The target is the probable GTP-binding protein EngB from Thioalkalivibrio. The binder, a nanobody, sits against an exposed strand and the helices on either side, a site that mixes hydrophobic patches with charged, mostly acidic side chains.

Target sequence: MRNPFREAEFVLGAGQLDQLPEDTGAEIAFAGRSNAGKSSALNALCERRALARVGRTPGRTQEINVFRLPPTGRRRLVDLPGYGYAKVSARQRAHWDRLIGDYLRERRSLAGLVLIMDIRHPLTPLDETLLHWLAGQPRTLHVVLTKADKVSRSEADRQLQATRRGLEARGLEATLQTFSALKRKGVDDLRGLLLDWLDAADPEGQTTGAHRAPD

Starting nanobody: QVQLQESGGGLVQPGGSLRLSCAASGFTVSRYPMGWFRQAPGKEREFVAASRGGYSSTNYADSVKGRFTISTDNAKNTVYLQMNSLNSGDTAVYYCAATPFYGLDLSLPSNYVYWGQGTQVTVSS

Here is the predicted structure of the unmutated complex.
């Protein structure tokens, strides 16, 4: 089975919502605290070394980066600006809050959100702003606990359960997984889930044969 | 509040068929890995079948492959277990289960978070 995410092509960086592509088809957004491993997860998903055109330091970009998925271009990956970078001014933080909040509220083609957290520090106070938005504006949510290679299997299991309980306590419906870009663990599970999301949100955009394999 | 409710159990003769249903509320079945387990008296709960959707394969215990089929109806938010060619070894309470976790071994009951109350299937000679 071919990996359609391998062919992702950068389209643009948007500093404002009205700069995004036409709101048709389906897209998947990626969010997370700076340095949580979002760029590594995107690179692993797409089987690319340097997919995103974001700045050299993860989380320094203030733009929404959009990637198209051929052949139809009806499907997109959206890399949201990282949050919680220590050197962000109050103005930059207010801009981020406005941009991301409006995106989550208004973007009709958004099929779901992948929220990246470092498995060693899930559900940090920096994540709380985004979680608050999600509780008020429900979206399909998948949480990826990255850097699972940095902890024992036992600790990974504990963090997975604790994160689940924390999300439930906040009224959030979510699926979860562990993930290691370094070991390439969890990549196939993530890819399959995201293709299911895109197919549900954009049934006319399904490619023939390859991913409508057995029901 | 997540709830799973099984139905469709009953008494059946060897060689017969039953379809079990698992109606879910409080979450969307198409988004979660789903499994069926069974427990005969005096035995541990054992894996029967699991599904994760279109890109994940369905998995079956060796003892039921070719006879049982897991499927979903997203409009009814319901998971099914079609059981054909039943034999006395299939007599058990059948449980529907769900987990929010991807990437875990779906044959292990400990990886599931939400459980139904079970439905009895009895295959009598």
């Amino acid at each position: 089975m071919r990996n359609p995410f391998r062919e992702a092509e950068f389209v643009l960086g948007a500093g404002q919502l009205d700069q995004l592509p036409e709101d048709t088809g389906a897209e998947i957004a990626f969010a997370g605290r700076s340095n949580a491993g979002k760029s590594s997860a995107l690179n692993a998903l797409c089987e690319r070394r340097a997919l995103a055109r974001v700045g050299r330091t993860p989380g320094r970009t203030q733009e929404i980066n959009v990637f198209r998925l051929p052949p139809t271009g009806r499907r997109r990956l959206v890399d949201l600006p990282g949050y919680g970078y220590a050197k962000v001014s109050a103005r930059q933080r207010a801009h981020w809050d406005r941009l991301i909040g409006d995106y989550l509220r208004e973007r009709r083609s958004l099929a779901g959100l992948v929220l990246i957290m470092d498995i060693r520090h899930p559900l940090t106070p920096l994540d709380e702003t985004l979680l608050h938005w999600l509780a008020g504006q429900p979206r399909t949510l998948h949480v990826v606990l990255t850097k699972a290679d940095k902890v024992s299997r036992s600790e990974a299991d504990r963090q997975l359960q604790a994160t689940r309980r924390g999300l439930e306590a906040r009224g959030l419906e979510a699926t979860l997984q562990t993930f290691s870009a370094l070991k390439r663990k969890g990549v196939d599970d993530l890819r399959g889930l995201l293709l299911d999301w895109l197919d549900a949100a954009d049934p006319e955009g399904q490619t023939t044969g390859a991913h409508r394999a057995p029901d | 509040q997540v709830q799973l409710q099984e139905s469709g159990g009953g008494l059946v003769q060897p060689g017969g068929s039953l379809r079990l249903s698992c109606a879910a509320s409080g979450f969307t079945v198409s988004r979660y890995p789903m499994g069926w387990f069974r427990q005969a008296p005096g035995k541990e709960r054992e894996f029967v079948a699991a599904s994760r959707g279109g890109y994940s394969s369905t998995n079956y215990a060796d003892s039921v492959k070719g006879r049982f089929t897991i499927s979903t109806d997203n409009a009814k938010n319901t998971v099914y277990l079609q059981m054909n060619s039943l034999n006395s070894g299939d007599t058990a309470v059948y449980y529907c289960a769900a987990t929010p976790f991807y990437g875990l071994d779906l044959s292990l009951p400990s990886n599931y978070v939400y459980w139904g109350q079970g439905t009895q299937v009895t295959v009598s000679s």

All structures here are computed, so every effect on binding is a prediction rather than a measurement. Numbering runs sequentially along each chain, not by an antibody scheme. Residues named from 140 upward are the target's, and all the others are the binder's. Each mutant is made from the working design, the best so far, beginning with the starting nanobody.

In the binder's CDR3, Pro100 rests on the target's Arg164 and Leu176, and Phe101 touches both, plus Leu160 and Gln161. I'm deciding whether to order P100I/F101V. Is it predicted to bind better or worse than the working design?

Result: Worse; predicted binding drops sharply. Ile100 keeps proline's contacts, including a backbone hydrogen bond with Leu176, but Val101 reaches only Leu160, and Tyr114 loses its hydrogen bond to Glu168. Thinner packing or the loss of proline's rigidity could be responsible.

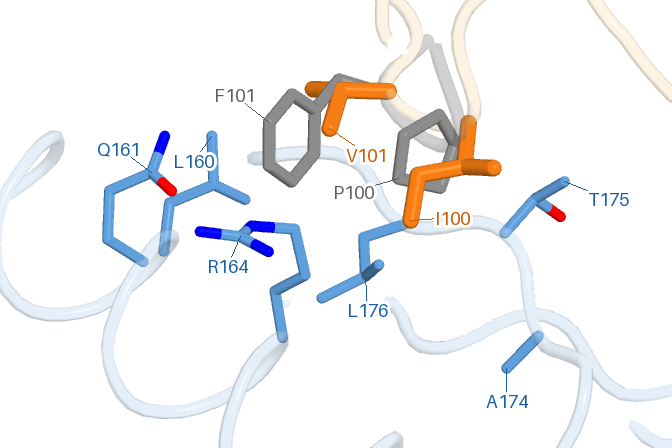
P100I/F101V near Leu160, Arg164 and Leu176, with old side chains gray, new ones orange and target residues blue. Each close-up shows one of several predicted models, with close polar atoms joined by dashes; some don't hold up in repeat predictions, and the text doesn't count them.

Thr28's backbone hydrogen-bonds to the target's Glu173, while Tyr55 in CDR2 lies against Gly192, Leu195 and His211 and bonds to Asp196 and Asp199. Does T28Y/Y55N bring about stronger predicted binding?

Result: No, modeled binding weakens. Tyr28 keeps the backbone bond, but Asn55 finds no stable partner, and Arg52 and Gly54 lose their links to Asp189 and Asp196. The Tyr55 ring may hold CDR2 against this helix.

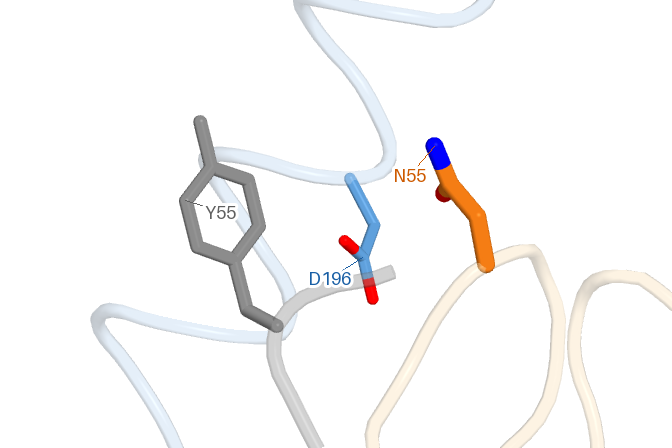
Y55N near Asp196, with the old binder laid onto the new pose.

Arg31 bonds to Thr140 and pairs with Glu173, Tyr55 covers the Gly192 helix, and Val113 touches Arg164. Is R31T/Y55T/V113Y expected to bind worse?

Result: Yes, much worse. Tyr113 adds a hydrogen bond to Arg164, but Thr31 only grazes the target and Thr55 disengages. The short threonines probably cannot span the gaps that arginine and tyrosine did.

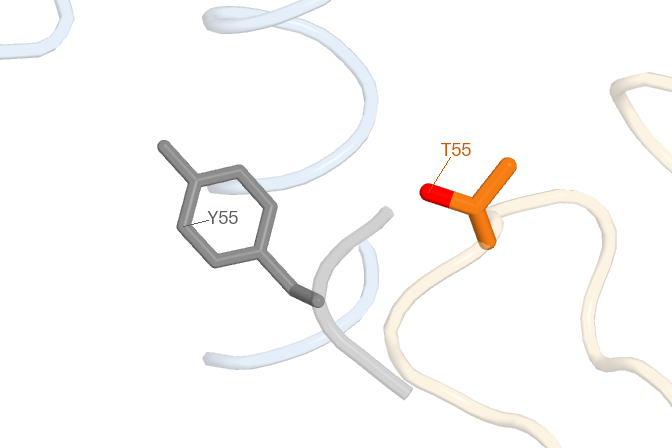
Y55T, with the old binder laid onto the new pose.

Tyr55 bonds to Asp199, while Pro100 and Phe101 share the patch around Leu176. Should I expect Y55G/P100N/F101V to bind better or worse?

Result: Worse; computed binding falls. In a shifted pose, Asn100 gains a hydrogen bond to Ala174's backbone, but Gly55 makes no lasting contact and Val101 touches only Leu160 and Leu176. The new bond seems poor compensation for two aromatic rings.

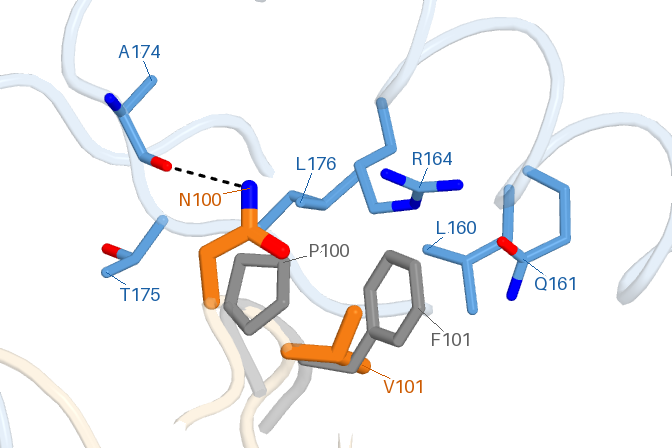
P100N/F101V beside Leu160, Ala174 and Leu176.

Arg52 forms a salt bridge with Asp189, and Pro100 and Val113 both lean on Arg164. Does R52I/P100N/V113D strengthen predicted binding?

Result: No, it weakens greatly in the model. This mutant cannot be placed reliably on the target, so there are no contacts to explain the loss.

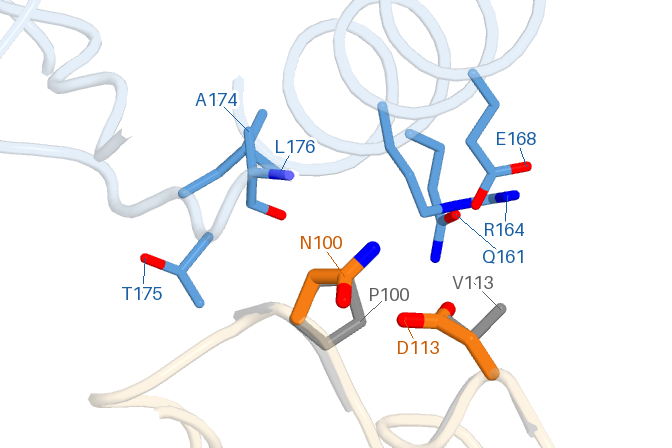
P100N/V113D near Arg164, Glu168 and Leu176, with the mutant laid onto the earlier design's pose.

Arg52 pairs with Asp189, and Pro100 and Phe101 press against Arg164 and Leu176. Is R52I/P100N/F101I predicted to bind worse?

Result: Yes, worse. Asn100 bonds to Ala174's backbone and Ile101 touches Leu160 and Arg164, but Ile52 merely brushes Asp196. Losing a positive charge beside an acidic helix plausibly contributes.

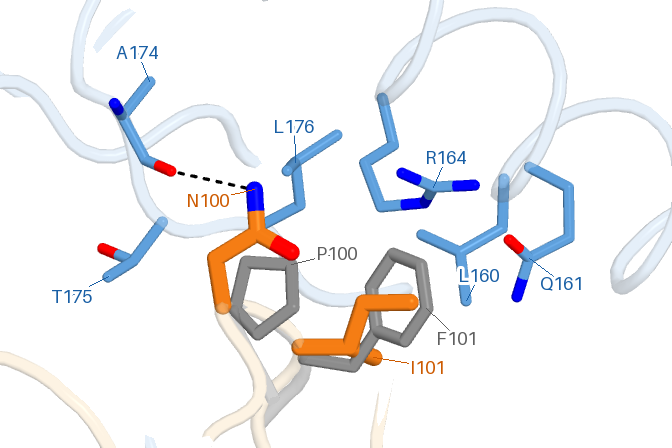
P100N/F101I beside Leu160, Arg164 and Ala174.

Tyr32 in CDR1 touches Glu173 and Thr175 and bonds to Ala174's backbone, while Gly54's backbone bonds to Asp196. If I order Y32L/G54H, should I expect better or worse binding?

Result: Better; predicted binding improves, and this becomes the working design. Leu32 only skims Thr175, and His54 keeps the backbone bond. The pose shifts, bringing Phe27 onto Glu173 and taking Arg31 off Thr140. These contacts do not readily explain the gain, though replacing a flexible glycine might steady CDR2.

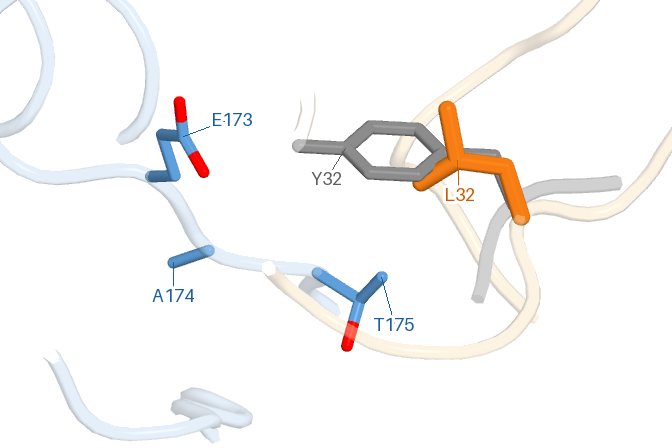
Y32L beside Glu173, Ala174 and Thr175.

Phe27 now touches Glu173, Tyr55 lies along Gly192, Leu195, Asp196 and Asp199, and Pro100 remains on Arg164 and Leu176. Does F27K/Y55K/P100I give stronger modeled binding?

Result: No, it is predicted to be far weaker. The pose moves, and although Lys27 and Ile100 retain their predecessors' partners, Lys55 holds nothing steadily. Even near aspartates, a positive charge appears to be no substitute for the ring.

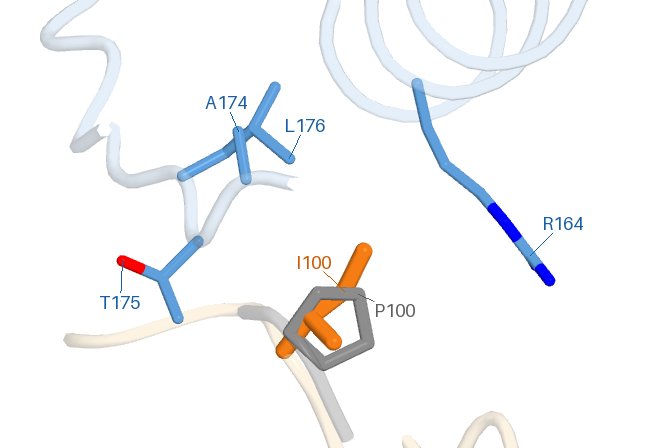
P100I beside Arg164, Thr175 and Leu176.

Phe27 and Thr28 both engage Glu173, and Tyr55 bonds to Asp199. Is F27Y/T28N/Y55P going to bind worse in the model?

Result: Yes, by a wide margin. Tyr27 stays on Glu173, but Asn28 hardly reaches it and Pro55 loses hold of the helix. Proline lacks tyrosine's reach and hydroxyl, and may also distort the loop.

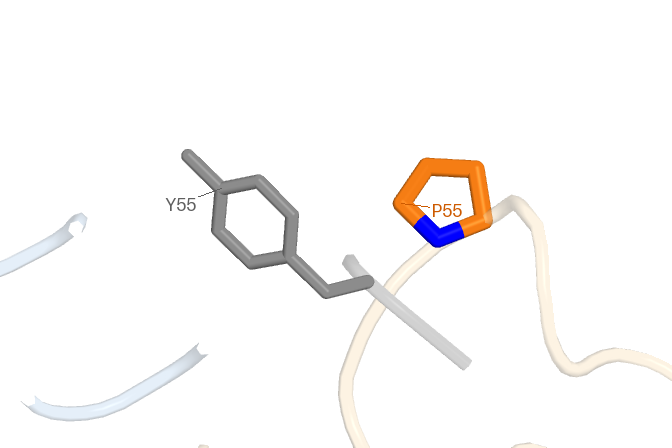
Y55P, with the old binder superimposed on the new pose.

Ser56 only grazes Gly192, Phe101 spans Leu160, Gln161, Arg164 and Leu176, and Leu104 lightly brushes Asp157 and Leu160. I'm considering S56Y/F101I/L104H. Is its predicted binding better or worse?

Result: Better; computed binding improves, and all three substitutions join the working design. Tyr56 lies against Asp189, Gly192 and Leu193 and hydrogen-bonds to the backbones of Asp189 and Leu193. Ile101 touches just Leu160, His104 stays peripheral, and Arg31 returns to Thr140. Tyr56 is the likeliest contributor, since a glycine in a helix leaves room for a ring to lie flat, but it is not tested alone.

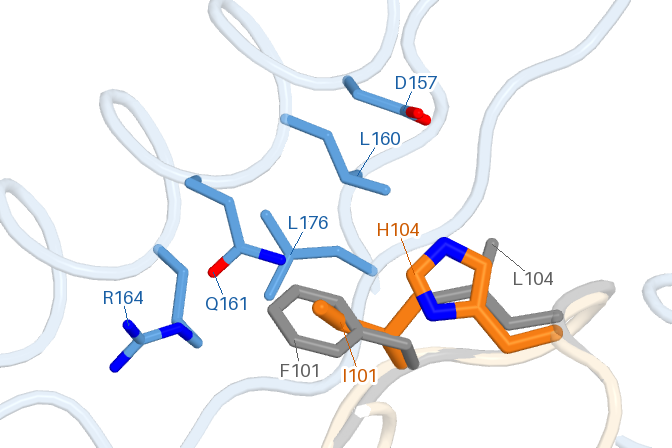
F101I/L104H near Asp157, Leu160 and Gln161.

Tyr56 now grips the Gly192 helix, Ser57 has no regular partner, and His104 sits loosely by Asp157. Does Y56R/S57R/H104K bring about stronger predicted binding?

Result: No, modeled binding weakens. Lys104 forms a salt bridge with Asp157 and Arg57 touches Asp215, but Arg56 disengages. Arg52's salt bridge and part of Tyr55's packing also go, suggesting that Tyr56 supports its neighbors.

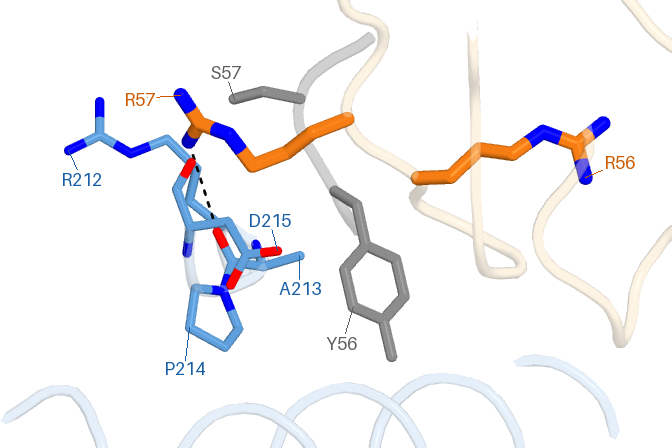
Y56R/S57R near Arg212 and Asp215, with the old binder laid onto the new pose.

Tyr56 bonds to the helix backbone, Ser57 is free, and Pro100 touches Arg164, Thr175 and Leu176. Is Y56R/S57R/P100Q expected to bind worse?

Result: Yes, far worse. Arg56 touches only Gly192, and Arg57 finds no partner. Gln100 gains a hydrogen bond to Glu168 but no longer nestles against Thr175 and Leu176. Looser packing in both loops probably outweighs that bond.

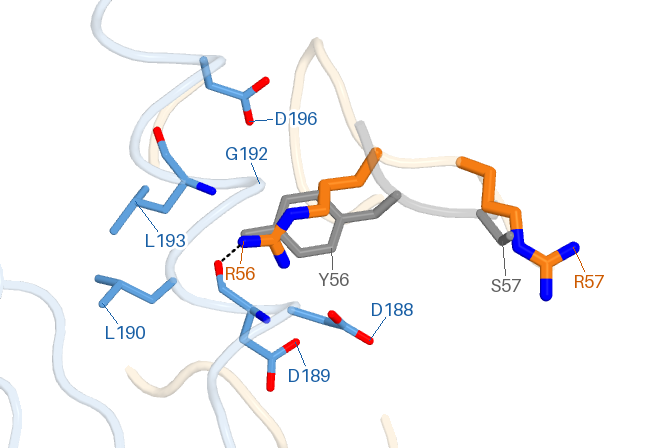
Y56R/S57R beside Asp189, Gly192 and Leu193.

Thr28 and Gly53 just brush Glu173 and Asp196, respectively, while Tyr102 rests on Thr175, Asp189 and Leu193. Before ordering T28Y/G53N/Y102F, should I expect better or worse binding?

Result: Worse; predicted binding falls steeply. Phe102 keeps the backbone bond with Leu176 but loses Asp189, Tyr28 is unengaged, and Asn53 presses on Asp196. Phe27 also leaves Glu173. The missing hydroxyl may matter, or CDR2 may need glycine at 53; this mutant cannot separate the two.

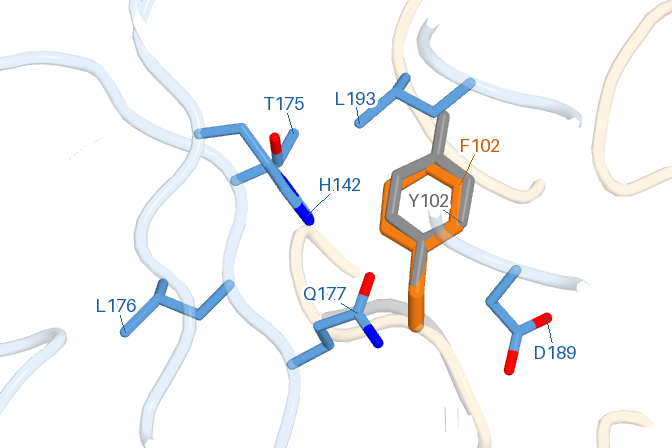
Y102F among Thr175, Asp189 and Leu193.

Leu32 skims Thr175, Tyr55 lies along the Gly192 helix, and Ile101 touches Leu160. Does L32Y/Y55G/I101F improve computed binding?

Result: No, the prediction is much weaker. Tyr32 and Phe101 recover most of their original contacts, but the pose shifts, Gly55 holds nothing, and Arg52, His54 and Tyr56 each lose a polar link. Since the other two substitutions restore starting residues, removing Tyr55 is the likeliest cause.

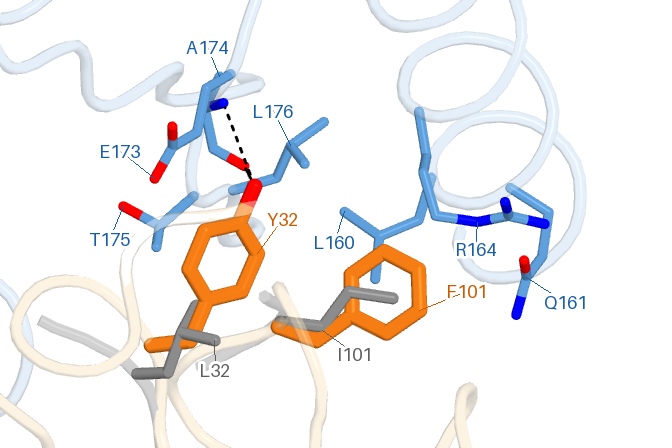
L32Y/I101F near Leu160, Arg164, Glu173 and Ala174.

Pro100 and Tyr102 sit against the strand at Thr175, and Tyr114 bonds to Glu168. Is P100M/Y102M/Y114N predicted to bind worse?

Result: Yes, much worse. Both methionines keep their backbone bonds with Leu176, but Met100 otherwise touches only Arg164, Met102 loses its packing, and Asn114 lets go of Glu168. Backbone pairing seems insufficient without well-fitting side chains around it.

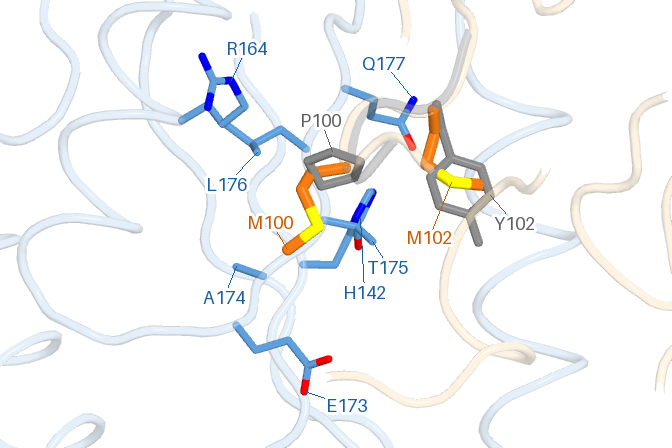
P100M/Y102M beside Arg164, Thr175 and Leu176.

His54's backbone bonds to Asp196, and Tyr55 touches both Asp196 and Asp199. I'm weighing an order of H54N/Y55I. Is it expected to bind better or worse?

Result: Worse; modeled binding drops a long way. Asn54 scarcely meets Asp196, Ile55 has no stable contact, and Tyr56 loses much of its hold. Hydrophobic character alone apparently does not satisfy position 55.

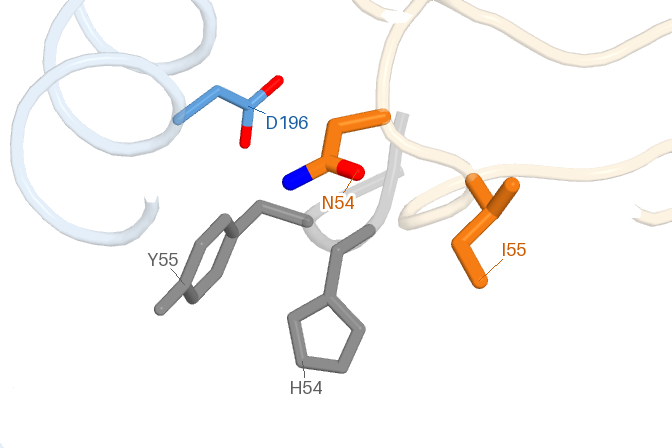
H54N/Y55I near Asp196, with the old binder laid onto the new pose.

Tyr56 covers Asp189, Gly192 and Leu193, and Pro100 fits against Arg164 and the strand. Does Y56R/P100Q yield stronger predicted binding?

Result: No, computed binding weakens greatly. Arg56 only grazes Ala213 and Asp215 at the target's tail, Gln100 loses the strand packing, and Tyr55 slips off Asp196 and Asp199. With Ser57 retained, the earlier loss evidently does not depend on Arg57.

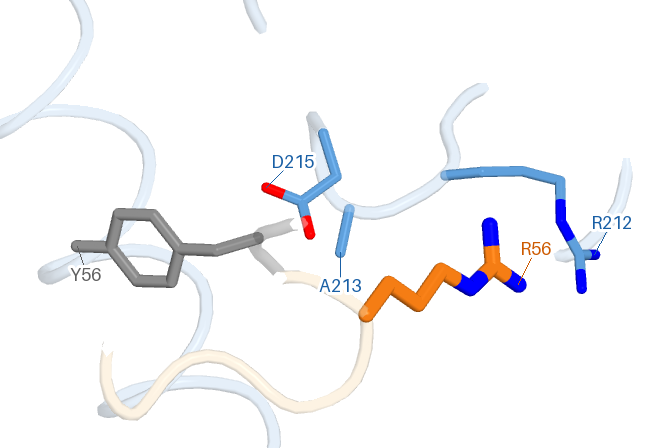
Y56R near Arg212, Ala213 and Asp215, with the old binder laid onto the new pose.

Tyr56 bonds to the backbones of Asp189 and Leu193, while Ser57 has no fixed partner. Is Y56R/S57R going to bind worse in the model?

Result: Yes, far worse. Neither arginine settles on the target, and Tyr55 leaves Gly192, again pointing to the value of Tyr56. The same pair fares less badly with H104K, so the Lys104 salt bridge to Asp157 may help, at least in that setting.

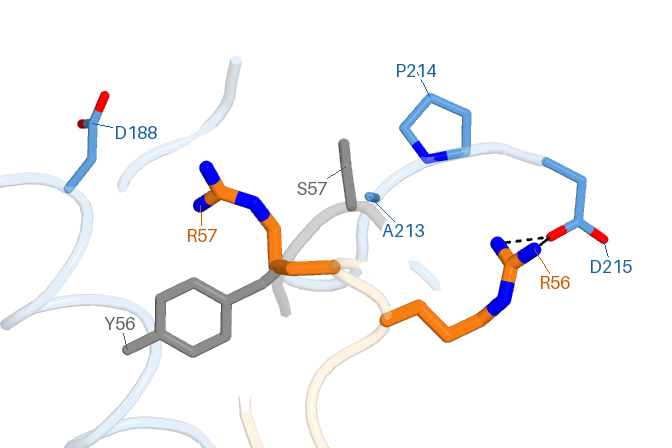
Y56R/S57R near Asp188 and Asp215, with the old binder laid onto the new pose.

The best design overall carries Y32L/G54H/S56Y/F101I/L104H. It is predicted to bind far better than the starting nanobody, with a confidently modeled interface.

Final nanobody: QVQLQESGGGLVQPGGSLRLSCAASGFTVSRLPMGWFRQAPGKEREFVAASRGHYYSTNYADSVKGRFTISTDNAKNTVYLQMNSLNSGDTAVYYCAATPIYGHDLSLPSNYVYWGQGTQVTVSS

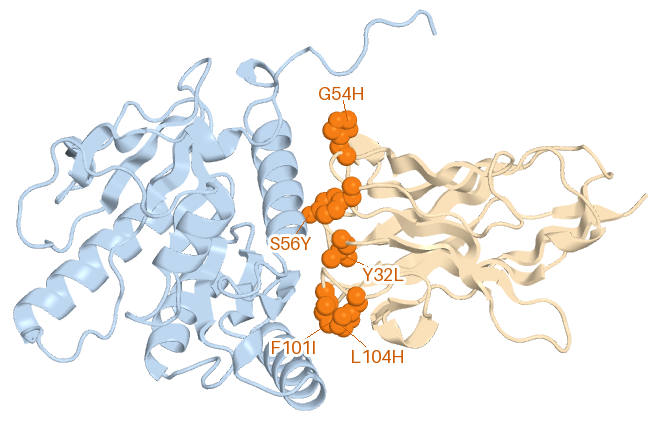
The whole final complex, target pale blue and binder pale orange, with side chains that differ from the start as orange spheres.

The predictions favor a binder that holds both the Gly192 helix and the Leu176 strand. On the helix, they favor tyrosines at binder positions 55 and 56, combining flat packing with hydrogen bonds, and Arg52 paired with the target's Asp189. On the strand, they favor Pro100 and Tyr102, whose rings pack around backbone bonds to Leu176. Nearby, a hydrophobic residue at 101 covers Leu160 and need not be aromatic, while Val113 meets Arg164 and Tyr114 bonds to Glu168. Leu32, His54 and His104 come with improved mutants, but their individual worth is unknown.

The predictions argue against replacing Tyr55 with small, aliphatic or charged residues, exchanging Pro100 for more flexible ones, or putting arginines at 56 and 57 simply because the surface is acidic. These substitutions all come in combinations, so the lessons are inferences, but an added polar contact repeatedly fails to make up for lost packing.